# Mutating a minibinder against a DUF7344 domain-containing protein

The target, a DUF7344 domain-containing protein from Haladaptatus: MSDDVLLGSGFGIKGEKYDDEAVENRLDTVFEMLADHQRRYVLRYLRETDDGIGSFDDLVKYIVAHDPESGNTERVVIRLYHTTLPKLEAAQFLTYDSGSGTVRYRSNPVVEELLDCVAYVE

The starting minibinder: SARRRRARRFFETLARANRRVNRRRRRAAGLDPDGDEVPPDPEDREFDEFSARLLAVLARRIA

In silico complex, binder last:
Amino acid sequence: MSDDVLLGSGFGIKGEKYDDEAVENRLDTVFEMLADHQRRYVLRYLRETDDGIGSFDDLVKYIVAHDPESGNTERVVIRLYHTTLPKLEAAQFLTYDSGSGTVRYRSNPVVEELLDCVAYVE
Amino acid sequence: SARRRRARRFFETLARANRRVNRRRRRAAGLDPDGDEVPPDPEDREFDEFSARLLAVLARRIA
Repeated sequence: MSDDVLLGSGFGIKGEKYDDEAVENRLDTVFEMLADHQRRYVLRYLRETDDGIGSFDDLVKYIVAHDPESGNTERVVIRLYHTTLPKLEAAQFLTYDSGSGTVRYRSNPVVEELLDCVAYVE
Repeated sequence: SARRRRARRFFETLARANRRVNRRRRRAAGLDPDGDEVPPDPEDREFDEFSARLLAVLARRIA
């Protein structure tokens, strides 16, 4: 009976195959995060700070000054607080402490390489 | 060299991810994932343009 052999092959989903699936999911997340221009402005700003640290208020000022499609300050604040920062934090591109207003960049080699590629398209 | 081949494979992996995400978003917008129809929503147009420009950069890195 070959049923146990087929089920035994299920052990083969460990190791490299499992790692490959996780890598693909991470890459898809990175691409989805970088497709939004406000998220790109946030990451661009944070990469340029000395320590990868910025404030919510400084991000708002930067986006208003550099993103021609940002709208007014109030629109930037609402989107940044309710959408942009939460999505970037959930994807582990940064951490955000709403109590202090501190945003801290979390670099990694894949994100850095993609951000360099994005610089060529902008 | 081995370094060049590794870099090419990395960029090929990124290009596949770019296409996969773009196709997913076009389907979500009700468009043919492989088509050339311009999305009616401005944010979807921005995504399409971003995806196309990024793919062009990656293709040059692969060549």

Every complex described here is a model, and every binding outcome is predicted from those models rather than measured.

## The middle of each binder helix

The first candidate carries Ala17Gly, and predicted affinity falls sharply. In the parent sequence, Ala17 on the binder's first helix rests against target Phe31, whereas the mutant cannot be placed reliably on the target. Glycine removes a methyl group and makes a helix more flexible, and either effect could matter in this sequence context.

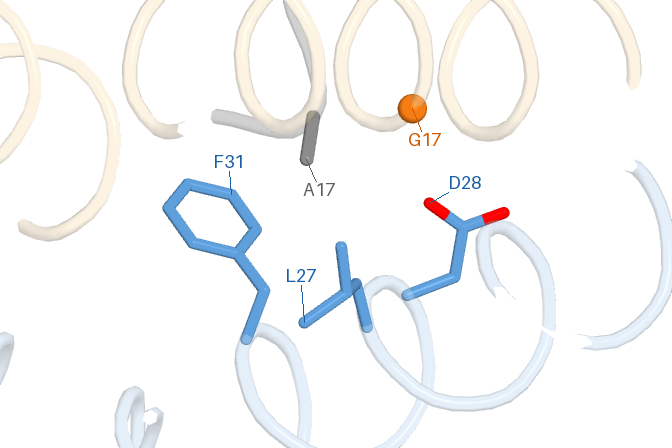
Ala17Gly beside target Leu27, Asp28 and Phe31, with the old side chain in gray, the new one in orange and target residues in blue. The close-ups each come from a single predicted structure, whose polar contacts are dashed; some don't hold up in repeat predictions, and the text doesn't count them.

With Arg53Val, on the second helix, predicted binding is reduced. The arginine lies against target Val121 and hydrogen bonds to its backbone. A valine side chain cannot make that bond, although with no dependable model of the mutant complex, this is only a possible cause.

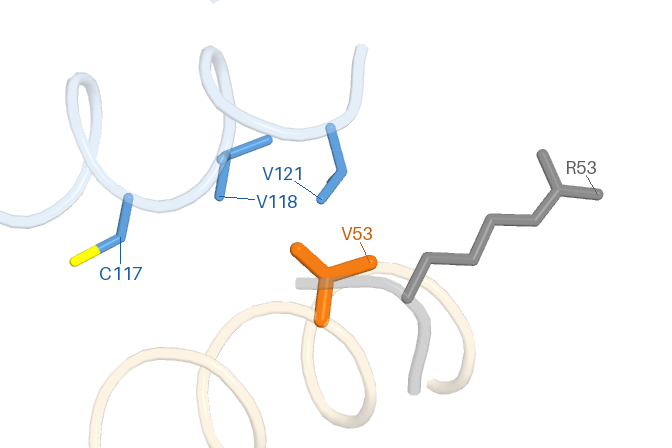
Arg53Val with target Cys117, Val118 and Val121.

Phe50Ile gives a much lower predicted affinity. The binder's phenyl ring sits among target Leu34, Ala35, Arg40 and Val118, and without it the model finds no convincing binding arrangement. Isoleucine is also hydrophobic, but it is shorter and branches near the backbone, so it probably cannot fill the same space.

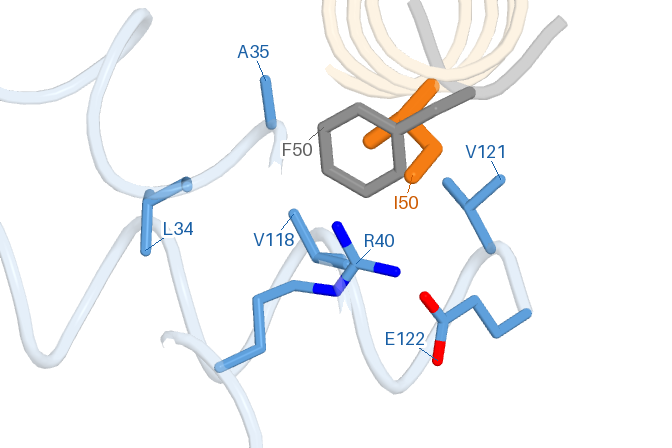
Phe50Ile among target Leu34, Ala35, Arg40, Val118, Val121 and Glu122.

Next comes Phe50Tyr, for which predicted binding is also greatly reduced. The ring is retained, yet the binder's placement is again uncertain. The added hydroxyl may be too bulky or too polar for the space around target Leu34 and Val118, suggesting that this site selects for more than aromatic character. The starting design remains the parent sequence.

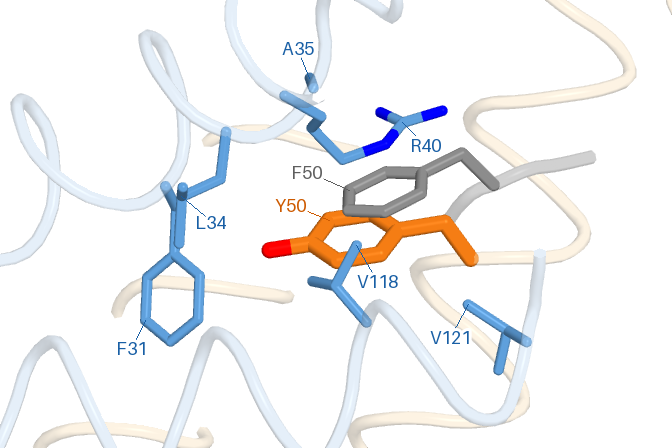
Phe50Tyr among target Phe31, Leu34, Ala35, Arg40, Val118 and Val121.

## Along the first helix and across to the second

Combining Ala7Leu with Arg24Lys lowers predicted affinity. Binder Ala7 has no consistent partner, while leucine reaches target Asp3. Meanwhile, the salt bridges from Arg24 to target Asp28 and Glu32 give way to a lysine that only grazes Glu32. Arginine's broad guanidinium group is better suited to spanning neighboring carboxylates, but the pairing leaves each mutation's share unknown.

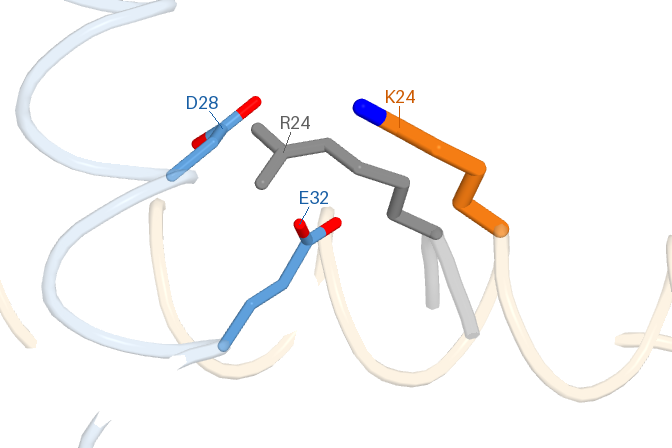
Arg24Lys with target Asp28 and Glu32.

The next candidate joins Ala17Gly and Arg53Val, and predicted affinity rises substantially, although each mutation alone lowers it. Gly17 only brushes target Leu27, Asp28 and Phe31. Val53 gives up the backbone hydrogen bond but nestles against both Val118 and Val121, a good chemical match for a small hydrophobic residue.

Other contacts shift too. Binder Phe47 gains target Phe31, and Leu54 gains Leu114, while Leu14 loses Leu114 and Arg20 stops packing against Asp28. My reading is that shrinking a residue on each helix lets the binder settle differently, in a way neither change allows alone. Both mutations enter the parent sequence.

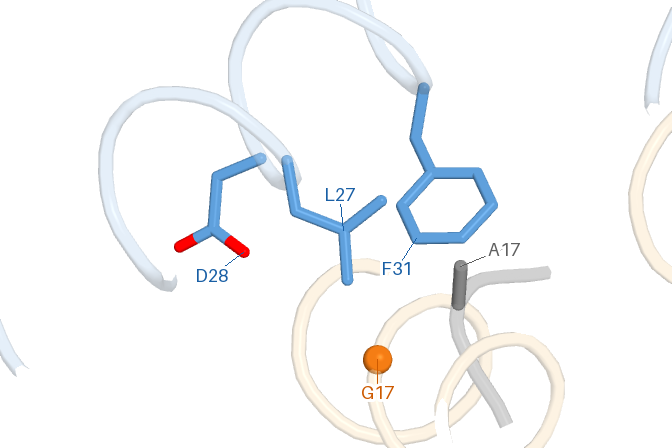
Ala17Gly in the double mutant, beside target Leu27, Asp28 and Phe31.

On that background, Thr13Tyr improves predicted binding. Threonine hardly reaches target Leu27, whereas tyrosine lies against it. An aromatic ring offers a broad nonpolar face to a leucine, so the gain probably comes from covering more hydrophobic surface. Tyr13 is carried forward.

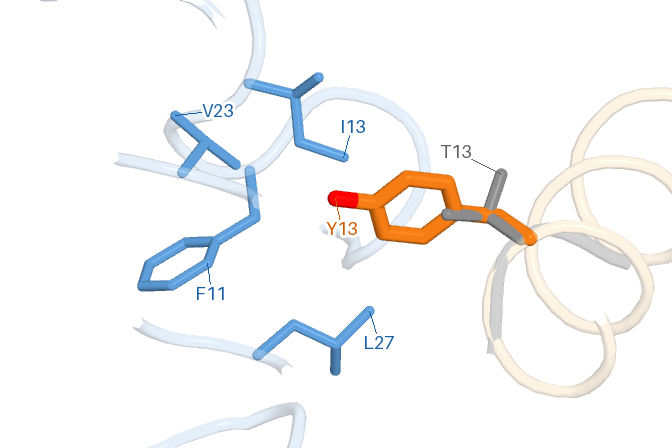
Thr13Tyr with the target's Phe11, Ile13, Val23 and Leu27.

## The target surface from Glu24 to Ala35, and its surroundings

Arg20Asn together with Arg24Asn sends predicted affinity far below that of the parent sequence. Both binder arginines form salt bridges with target Asp28, and Arg20 also leans on Glu24. The mutant yields no trustworthy complex. Asparagine is short and neutral, so it likely lacks both the reach and the charge for this acidic patch, though the two positions cannot be judged separately.

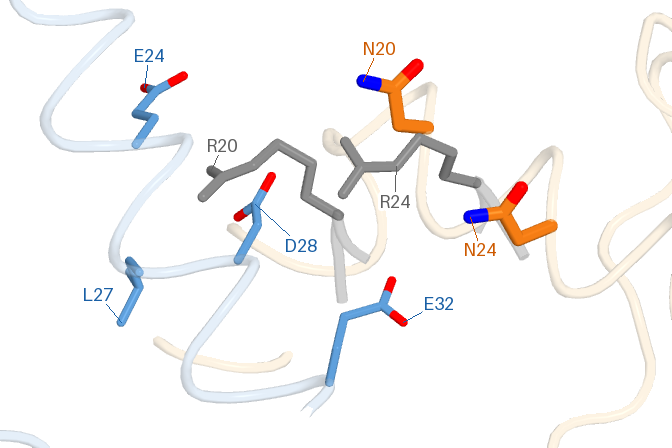
Arg20Asn and Arg24Asn, overlaid on the parent's pose, with target Glu24, Leu27, Asp28 and Glu32.

For Phe47Gln plus Phe50Met, predicted binding is strongly reduced. In the parent sequence, Phe47 covers target Phe31, Glu32 and Ala35, and Phe50 meets Phe31, Leu34, Ala35 and Val118. With a polar amide and a flexible thioether in their place, the model no longer settles on a binding mode. Losing neighboring rings plausibly strips out much of the hydrophobic center, but either mutation could dominate.

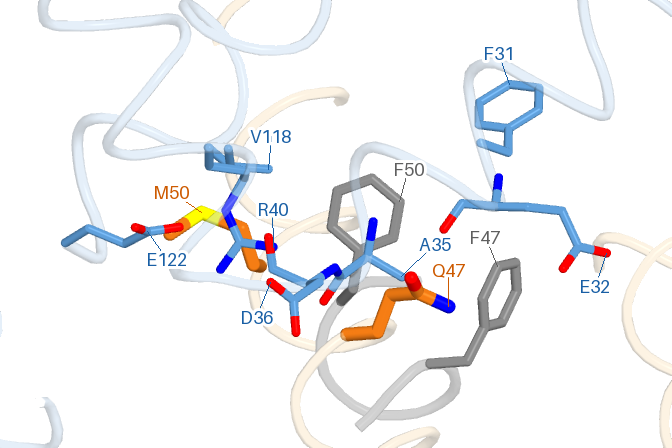
Phe47Gln and Phe50Met, overlaid on the parent's pose, with target Phe31, Glu32, Ala35, Asp36, Arg40, Val118 and Glu122.

A candidate with Phe11Trp and Arg24Ala shows a steep fall in predicted affinity. Binder Phe11 normally lies against target Glu113, and Arg24 pairs with Asp28. Alanine cannot keep that salt bridge, and the larger indole may crowd its surroundings. The mutant's position is too uncertain to tell which matters more.

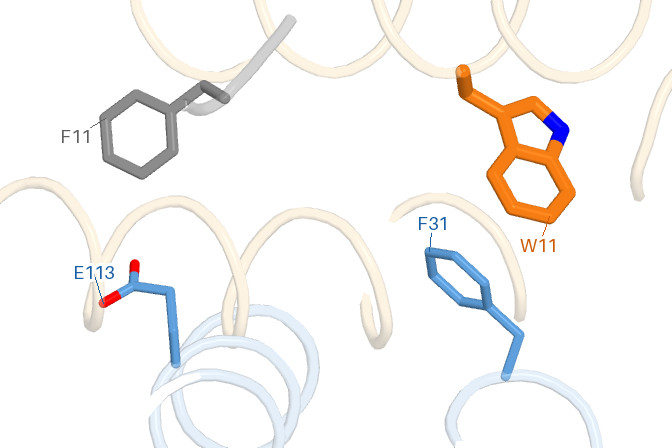
Phe11Trp, overlaid on the parent's pose, with target Phe31 and Glu113.

Pairing Tyr13Thr with Val53Leu leaves predicted affinity lower. Binder position 13 returns to a faint contact with target Leu27, and Leu53 keeps Val121 but loses Val118. The reversion undoes a gain already seen in isolation, so it could explain the decline without any harm from leucine. The parent sequence keeps Tyr13 and Val53.

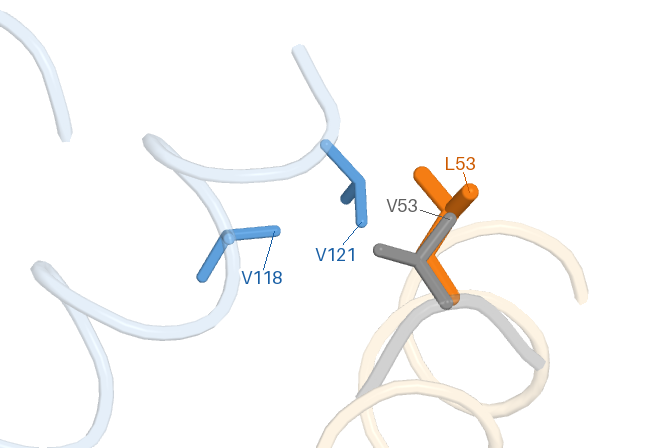
Val53Leu with target Val118 and Val121.

Asn18Glu on its own causes a large drop in predicted affinity. The binder's asparagine sits against target Phe31, and the glutamate version has no well-defined placement. A longer, negatively charged side chain is probably unwelcome beside a hydrophobic ring, especially with target Asp28 and Glu32 on the same stretch of helix.

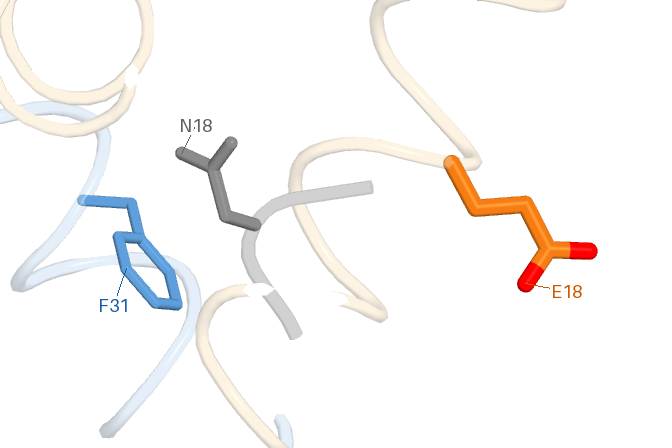
Asn18Glu, overlaid on the parent's pose, with target Phe31.

When Arg20Met accompanies Phe50Met, predicted binding is much reduced. Methionine at binder position 20 cannot form the salt bridge to target Asp28, and at position 50 it offers no flat ring to Phe31, Leu34, Ala35 and Val118. No credible complex emerges, and either loss might be enough.

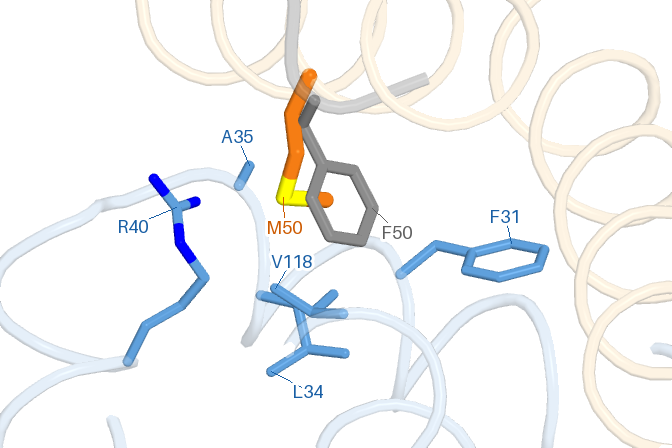
Phe50Met among target Phe31, Leu34, Ala35, Arg40 and Val118.

Phe47Trp with Phe50Met also lowers predicted affinity greatly. Binder position 47, which faces target Phe31, Glu32 and Ala35, stays aromatic here, yet the docking remains unresolved. Every candidate containing Met50 so far has fared badly, which makes it a suspect, but it has always come with another mutation. The parent sequence retains both phenylalanines.

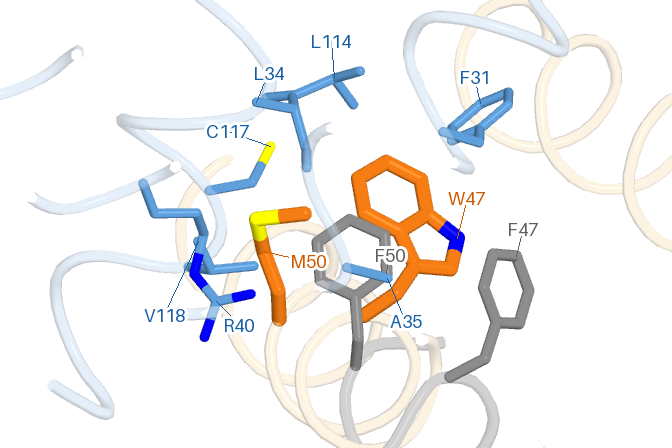
Phe47Trp and Phe50Met, overlaid on the parent's pose, with target Phe31, Leu34, Ala35, Arg40, Leu114, Cys117 and Val118.

## The interface margins and the target's C-terminal helix

With Leu58Gly, predicted affinity falls a long way. Binder Leu58 makes only glancing contact with target Cys117, so the direct contact does little to explain why the mutant lacks a reliable pose. Glycine may instead loosen the second helix or remove packing that holds the binder's helices together.

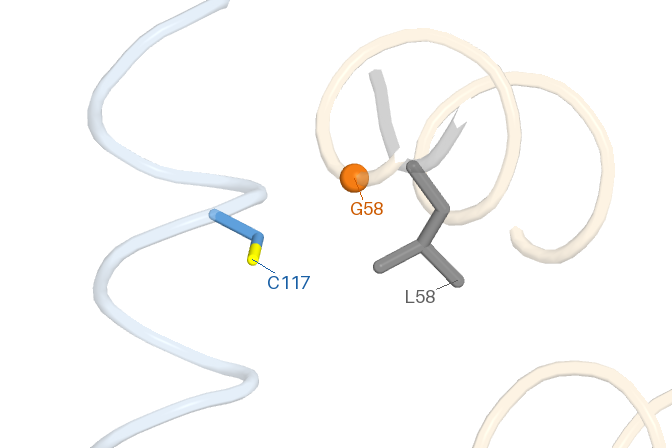
Leu58Gly with target Cys117.

Predicted binding is improved by Asn22Leu. Neither residue at this binder position touches the target consistently, though binder Arg6 now meets target Asp3 some distance away. The contacts offer no clear explanation. Leucine favors helices more than asparagine does, so a steadier first helix is one possibility. Leu22 joins the parent sequence.

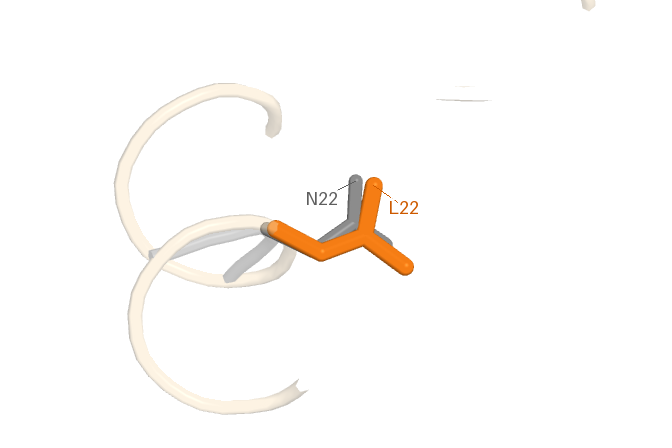
Asn22Leu, with no target residue near enough to be drawn.

Val57Met leaves predicted binding essentially unchanged. Both side chains rest on target Cys117, and in the mutant, binder Leu54 picks up Val118 while Leu58 packs against Cys117. The position appears to accept either hydrophobic shape, and additional contacts do not necessarily raise predicted affinity. Val57 stays.

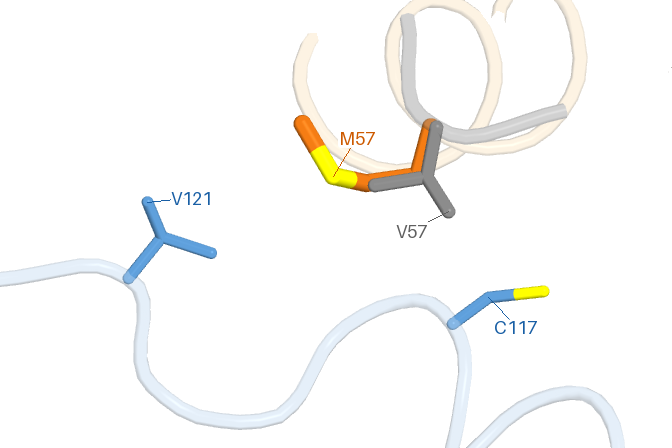
Val57Met with target Cys117 and Val121.

Under Phe50Val, predicted affinity is far lower. The binder loses the ring that contacts target Leu34, Ala35, Arg40 and Val118, and the model cannot place it with any certainty. As with isoleucine, a short branched side chain probably leaves the site underfilled, so Phe50 is retained.

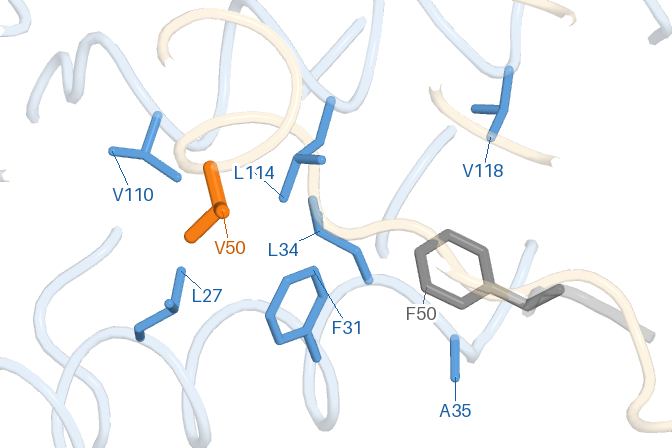
Phe50Val, overlaid on the parent's pose, with target Leu27, Phe31, Leu34, Ala35, Val110, Leu114 and Val118.

## What the target wants from a binder

The best design overall carries Thr13Tyr, Ala17Gly, Asn22Leu and Arg53Val. Its interface is modeled with confidence, and its predicted affinity is much higher than that of the starting design.

Its sequence is: SARRRRARRFFEYLARGNRRVLRRRRRAAGLDPDGDEVPPDPEDREFDEFSAVLLAVLARRIA

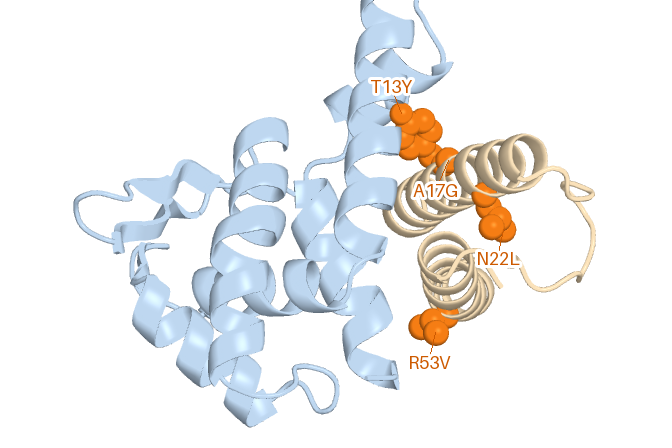
The final complex, with the target in pale blue, the binder in pale orange and side chains that differ from the start as orange spheres.

The predictions favor a hydrophobic center covering target Phe31, Leu34, Ala35, Leu114, Cys117 and Val118. Binder position 50 has the clearest requirement: phenylalanine, with isoleucine, valine and tyrosine each strongly disfavored. Phe47 and Leu54 complete this center, although neither is mutated alone. Nearby, the models favor tyrosine at 13 against target Leu27, neutral asparagine over glutamate at 18, and either valine or methionine at 57.

Around that center, the target's acidic residues are met by binder arginines. Arg20 and Arg24 pair with Asp28, Arg25 with Glu32, and Arg61 with Glu113, which binder Phe10 and Phe11 also contact. Every candidate replacing Arg20 or Arg24 has lower predicted affinity, though always with a second mutation present.

Gly17 and Val53 are favored only together, so they should be treated as a unit. Leucine is preferred over asparagine at 22 and over glycine at 58, perhaps because it supports the binder's own structure. The predictions argue against reshaping the Phe50 ring, putting a negative charge beside target Phe31, or removing the arginines that face Asp28.